Side-chain requirements of a nanobody designed against a putative endonuclease

The target was a putative endonuclease from Bacteroidota, or possibly one domain of it. Its binding site spanned strands, loops and helices, and mixed hydrophobic side chains with polar and charged ones.

The target sequence was: MYYVYILYSPTKDKYYIGYTGQLTDRFQRHQQGRSKSTKAGRPWLIAYLERFDDPTGAYRRESYIKKQKSRKYVQALVDSYHANPFPLPSQ

The starting binder, a nanobody (VHH), was: QLQLVESGGGLVQAGGSLRLSCTASGSVLFEGWFRQGPGKEREFVAYITVSSGITYYADSVKGRFTISRDNAKNTLYLQMNSLKSEDTAVYYCAAPGASSDYGRKVWGKGTRVTVSS

Folding the sequences together gives this model.
């Protein structure tokens, strides 16, 4: 199971987009400051999740979202997710 | 047109407790508290996800402050215990800005907390 995720930083008022096959581990790395790209924006909260059966689908989706370079587009995804969220894995 | 209104600030002795409230005029997905002390930049305090209730805290307040929400009243709370002089600040309620507006993060007007020694 693979995920495209969007994190929100309350301190920076910014979104970060990624994908992973190990969501719990990847999110902990961000929160622990073990990722240079997200260290300054801690703490992060999960704002959007999208599930994929394979890594290629997840990679293509993450790339598409990043290519838009649009806070408006990202916010629309976040809004749609919170209308119908699903439980976090490995809880 | 989202409006956030804080209340509950005041003067309290060190070691004491205080509860802040923030009422939202519309739907929010995440909501939280920031504070600005004298001569300091505004800093993150705590955030909560409305639907799942997951909480996040700044290290300086973890274990002393508790963020919570009454979704029926659309009201955010910050329970502040074991207060220290360094907690003296104006406390602001905040939520992410709408993408379709020219607005940034939505802020309340603030409520002042003074911790006396």
């Amino acid at each position: 199971m693979y995920y495209v995720y969007i994190l929100y930083s309350p301190t920076k008022d910014k979104y970060y987009i990624g994908y992973t096959g190990q969501l719990t581990d990847r999110f902990q790395r961000h929160q622990q400051g073990r990722s240079k790209s997200t260290k300054a924006g801690r703490p992060w909260l999960i704002a959007y999740l999208e599930r994929f059966d394979d890594p290629t689908g997840a990679y293509r989706r993450e790339s598409y979202i990043k290519k838009q370079k649009s806070r408006k587009y990202v916010q629309a995804l976040v809004d749609s997710y919170h209308a119908n969220p699903f439980p976090l894995p490995s809880q | 047109q989202l409006q956030l209104v804080e209340s509950g600030g005041g003067l309290v002795q060190a070691g004491g407790s205080l509860r802040l409230s923030c009422t939202a005029s519309g739907s929010v997905l995440f909501e939280g508290w920031f504070r600005q002390g004298p001569g300091k930049e505004r800093e993150f305090v705590a955030y909560i996800t409305v639907s799942s209730g997951i909480t996040y805290y700044a290290d300086s307040v973890k274990g002393r402050f508790t963020i919570s929400r009454d979704n029926a009243k659309n009201t955010l709370y910050l329970q502040m215990n074991s207060l220290k002089s360094e907690d003296t600040a104006v406390y602001y309620c905040a939520a992410p800005g709408a993408s379709s507006d020219y607005g940034r993060k939505v802020w309340g007007k603030g409520t002042r907390v003074t911790v006396s020694s």

Residues were numbered sequentially along each chain, not by an antibody scheme. Each round made one edit to the parent, the best design so far. All structures and all shifts in binding were computed, and none was checked by experiment.

The first round put glycine in place of the binder's Tyr102, which had no stable contact with the target. Predicted binding was improved, and the variant became the parent. The Gly102 backbone hydrogen-bonded to target Arg71, while binder Ser99 gained packing against target Ala76 and hydrogen bonds to Asp79. Glycine's flexibility probably let the loop settle against the helix bearing these residues.

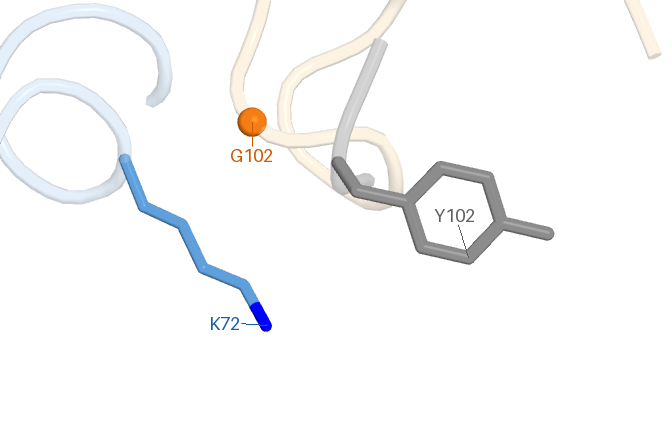
Glycine (orange) in place of Tyr102 (gray), with target Lys72 (blue) and the old binder overlaid on the new pose. These views use one predicted model apiece and draw its polar contacts as dashes; the description keeps to bonds found in a majority of the models.

Leucine was then tried in place of Phe30, whose ring lay against the target's Tyr8, Leu45, Ala47, Val78 and His82. The variant came out far behind in the prediction, and no reliable complex could be modelled. Leucine is hydrophobic too, but presumably lacked the breadth to span strands and helix.

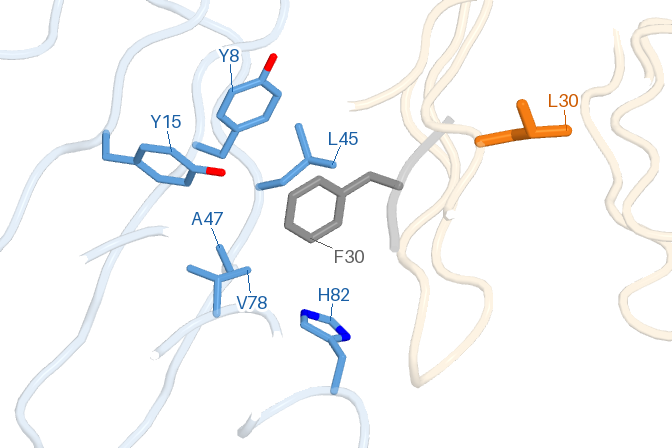
Leucine in place of Phe30, overlaid on the parent's pose among target Tyr8, Tyr15, Leu45, Ala47, Val78 and His82.

The third round put isoleucine in place of Phe30, in the same hydrophobic patch. Predicted binding was sharply reduced, and the binder's position became uncertain. A side chain branched nearer the backbone apparently could not replace the flat ring either.

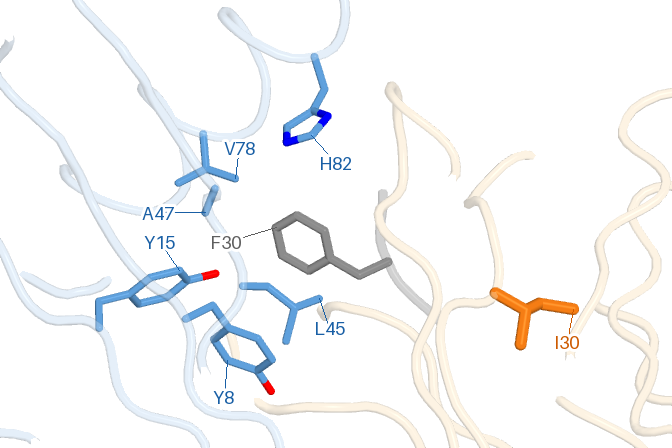
Isoleucine in place of Phe30, overlaid on the parent's pose near target Tyr8, Leu45, Val78 and His82.

Next came tryptophan in place of Gly102, whose backbone bonded to target Arg71. The modelled interaction got weaker. Tryptophan found no lasting partner, and binder Ser99 lost its contacts with target Ala76 and Asp79, although binder Ser51 gained a hydrogen bond to the backbone of target His82. Like the original tyrosine, a bulky residue here seemed to keep the loop from settling.

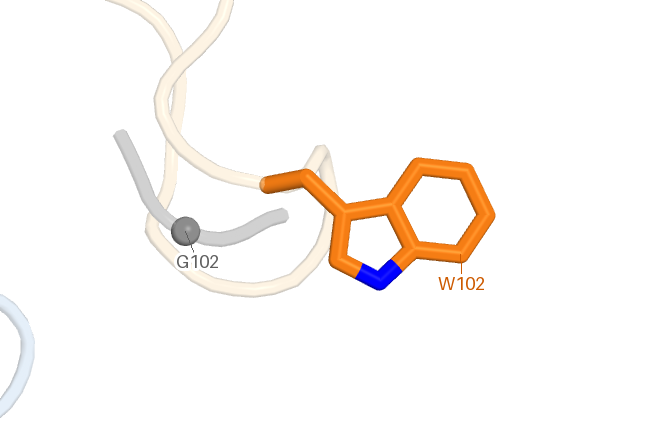
Tryptophan in place of Gly102, with the old binder overlaid on the new pose and no target residue near enough to draw.

Valine in place of Phe30 set a smaller residue against the patch around target Leu45 and Val78. It was predicted to impair binding severely, leaving no dependable pose. Together, the three aliphatic variants suggested that this patch needed the size or aromatic character of phenylalanine's ring.

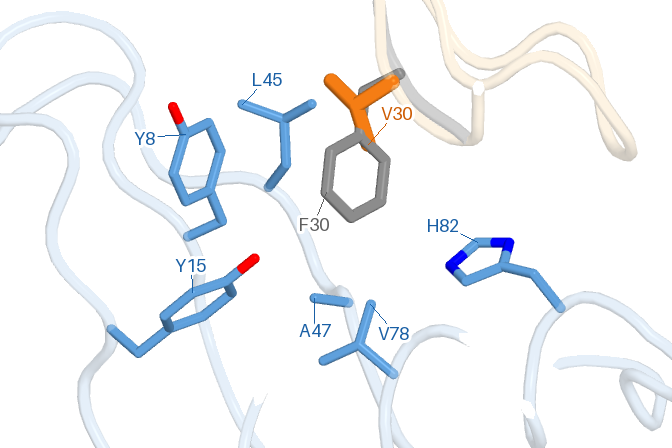
Valine in place of Phe30, overlaid on the parent's pose beside target Tyr8, Leu45, Ala47, Val78 and His82.

The sixth round introduced tyrosine in place of Gly97, which only grazed target Gln75. Predicted binding fell steeply, and the complex could not be modelled with confidence. So slight a contact did not explain the loss; glycine may have been needed for the loop's own shape.

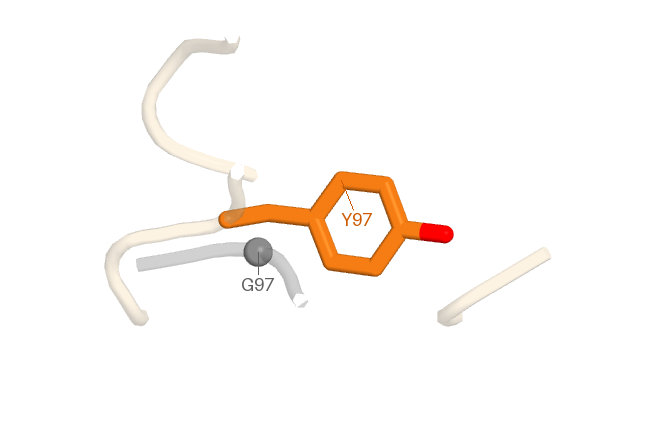
Tyrosine in place of Gly97, with no target residue close enough to show.

Tyrosine was also tried in place of Arg104, which made marginal contact with target Asp13 and Arg71. This edit was predicted to diminish binding greatly, and no trustworthy arrangement emerged. The arginine may have offered a useful positive charge near Asp13 or supported its own loop, but its contacts left the cause open.

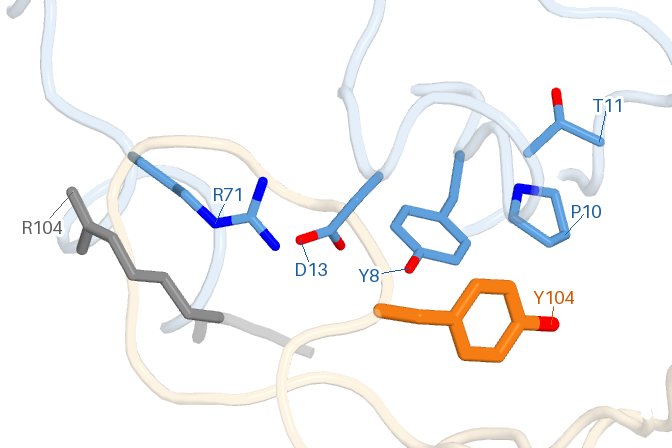
Tyrosine in place of Arg104, overlaid on the parent's pose near target Tyr8, Pro10, Thr11, Asp13 and Arg71.

Phenylalanine in place of Tyr47 removed the hydroxyl from a ring resting on target Pro10 and Leu45. The variant came out ahead in the prediction and was carried forward. The ring kept both partners, and binder Tyr56 gained a hydrogen bond to the backbone of target Ile46, while binder Ser99 gave up its packing against target Ala76 and its backbone bond to Asp79. A wholly nonpolar ring probably suited the proline and leucine better.

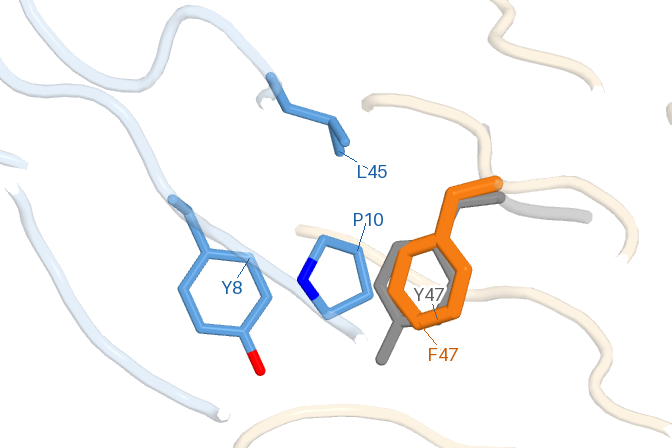
Phenylalanine in place of Tyr47, beside target Tyr8, Pro10 and Leu45.

The ninth round put tryptophan in place of Tyr56, which touched target Leu45 and bonded to the Ile46 backbone. Predicted binding was reduced. The larger ring kept Leu45 and reached target Phe27, but the hydrogen bond disappeared. The added packing apparently did not make up for that polar link.

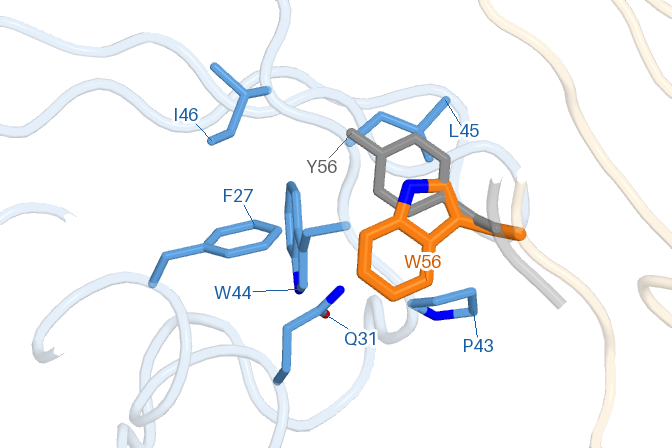
Tryptophan in place of Tyr56, among target Phe27, Gln31, Pro43, Trp44, Leu45 and Ile46.

Glycine then went in place of Ser51, which both lay against and hydrogen-bonded to target His82. The modelled interaction weakened. Glycine made no persistent contact, suggesting that serine's small polar side chain had helped to hold the histidine.

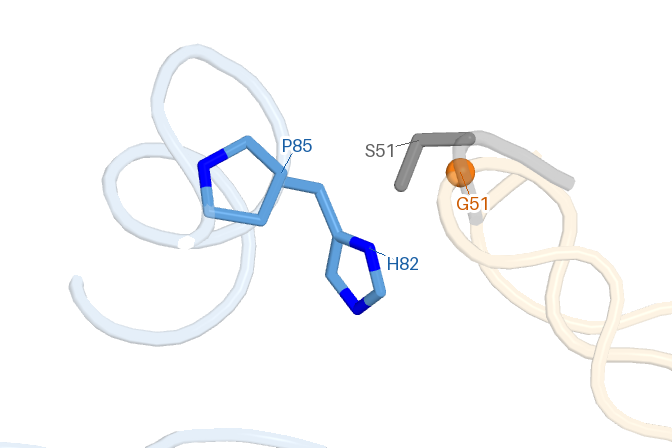
Glycine in place of Ser51, near target His82 and Pro85.

The next edit was tyrosine in place of Lys105. The lysine hydrogen-bonded to the backbone of target Pro10, lay against Asp13 and bonded to that aspartate through its own backbone. The variant finished far behind in the prediction, without a reliable pose. A rigid, neutral ring presumably could not stand in for a flexible, positively charged side chain here.

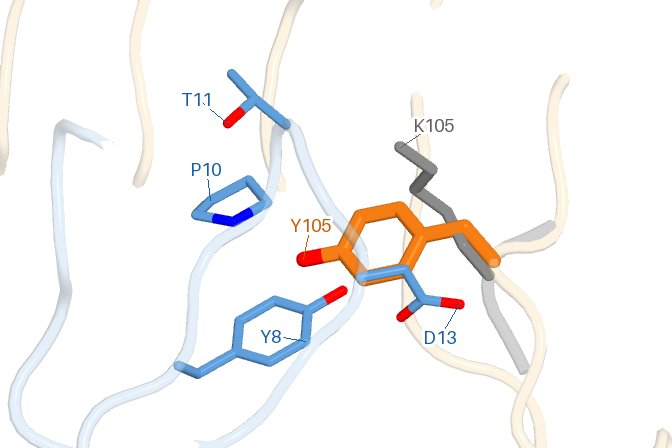
Tyrosine in place of Lys105, overlaid on the parent's pose near target Tyr8, Pro10, Thr11 and Asp13.

The twelfth round put aspartate in place of Gly103, whose backbone hydrogen-bonded to target Arg71. The edit was predicted to impair binding. Aspartate packed against Arg71 and formed a salt bridge with it, but the backbone bond was gone, binder Phe30 lost target His82, and binder Ser99 lost target Gln75 and Asp79. The new charge pair seemed to come at the expense of the fit along the helix.

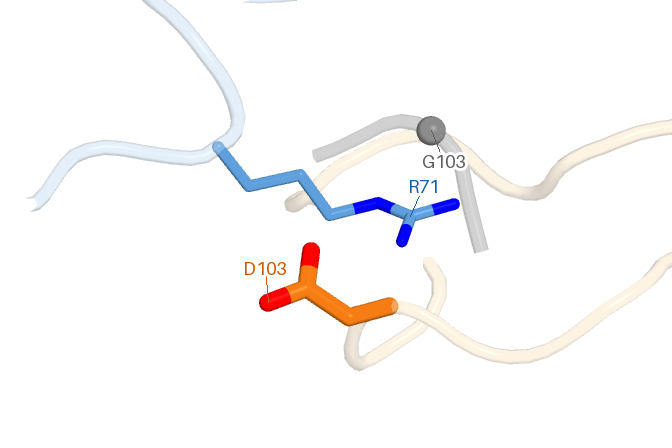
Aspartate in place of Gly103, with target Arg71 and the old binder overlaid on the new pose.

Threonine in place of Gly97 revisited the position that brushed target Gln75. Predicted binding was greatly reduced. The threonine backbone bonded to target Arg71, while binder Ser51 lost its hydrogen bond to target His82. This exchange hardly accounted for so large a drop, but with the tyrosine result it suggested that the loop depended on glycine's small size or backbone freedom.

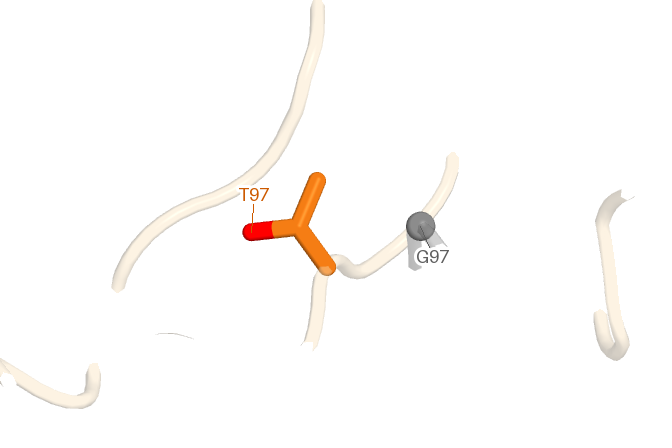
Threonine in place of Gly97, with no target residue near enough to appear.

Tryptophan was next tried in place of Ser99, which touched target Gln75 and hydrogen-bonded to Asp79. It came out behind in the prediction. Yet tryptophan kept a hydrogen bond to Asp79 and spread over target Lys72, Gln75, Ala76 and Asp79. The contacts did not explain the result, though covering a mostly polar surface with a large ring may have carried a cost.

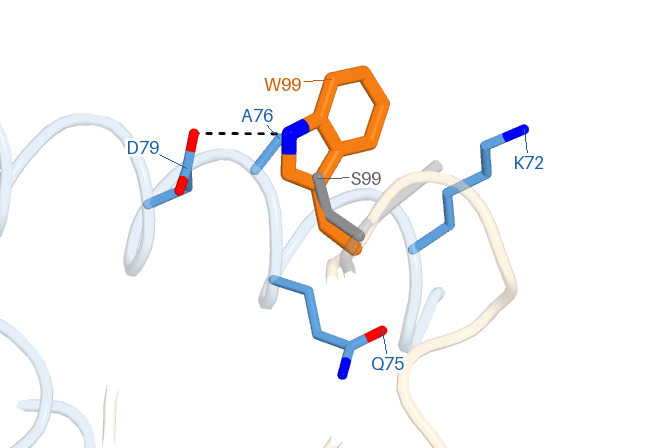
Tryptophan in place of Ser99, alongside target Lys72, Gln75, Ala76 and Asp79.

Alanine in place of Lys105 shortened the side chain that engaged target Pro10 and Asp13. The modelled interaction got much weaker, and the binder could no longer be placed with confidence. Since neither a large nor a small neutral replacement was tolerated, lysine's reach and charged amino group were probably what mattered.

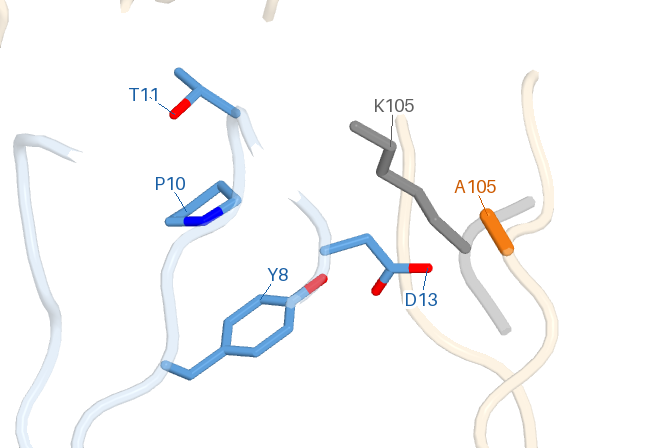
Alanine in place of Lys105, overlaid on the parent's pose beside target Tyr8, Pro10, Thr11 and Asp13.

The sixteenth round put lysine in place of Pro96, which rested against target Tyr8. The edit was predicted to boost binding and was kept. Lysine retained Tyr8, reached target Tyr15 and formed a salt bridge with Asp13, though it also approached the like charge of Arg71. Binder Tyr56 gained target Phe27, and binder Ser99 recovered its backbone bond to target Asp79 while leaving Gln75; binder Leu29 lost target Val78 and Asp79. The salt bridge and added packing probably outweighed these losses and any repulsion.

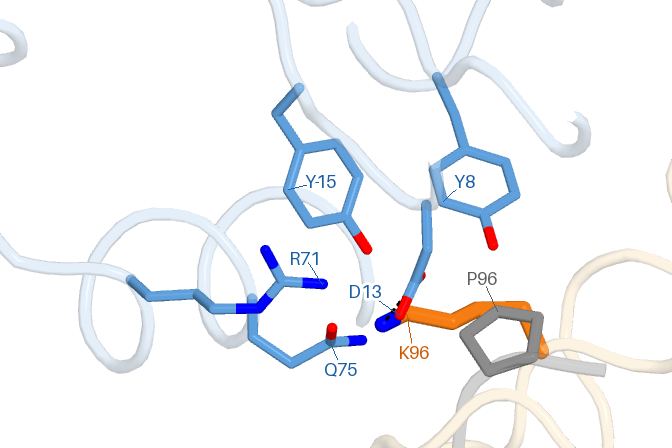
Lysine in place of Pro96, among target Tyr8, Asp13, Tyr15, Arg71 and Gln75.

The best design thus carried glycine in place of Tyr102, phenylalanine in place of Tyr47 and lysine in place of Pro96. It came out far ahead of the starting binder in the prediction, with a confidently modelled interface.

Its sequence was: QLQLVESGGGLVQAGGSLRLSCTASGSVLFEGWFRQGPGKEREFVAFITVSSGITYYADSVKGRFTISRDNAKNTLYLQMNSLKSEDTAVYYCAAKGASSDGGRKVWGKGTRVTVSS

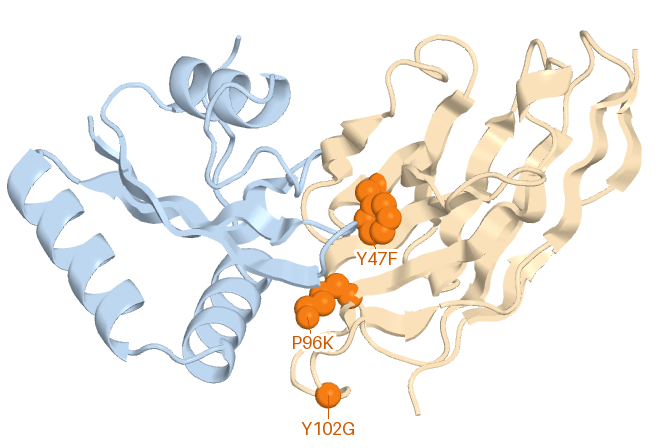
The final complex, with the target pale blue, the binder pale orange and the side chains that differ from the start as orange spheres.

Against this target, the predictions favored an aromatic core on the binder: Phe30 spanning target Tyr8, Leu45, Ala47, Val78 and His82, and a nonpolar Phe47 on target Pro10 and Leu45. Binder Phe34 and Phe44 also met Pro10, but were never varied. Around that core, the predictions favored specific polar links, from binder Tyr56 to the target Ile46 backbone, from small serines at binder positions 51 and 99 to target His82 and Asp79, and from lysines at binder positions 96 and 105 to target Asp13 and the Pro10 backbone. They also preferred glycine at binder positions 97, 102 and 103, and arginine over tyrosine at 104. The edits to avoid, by these predictions, were aliphatic replacements for Phe30, neutral replacements for Lys105, and larger side chains at the loop glycines, Tyr56 or Ser99, even where they made new contacts.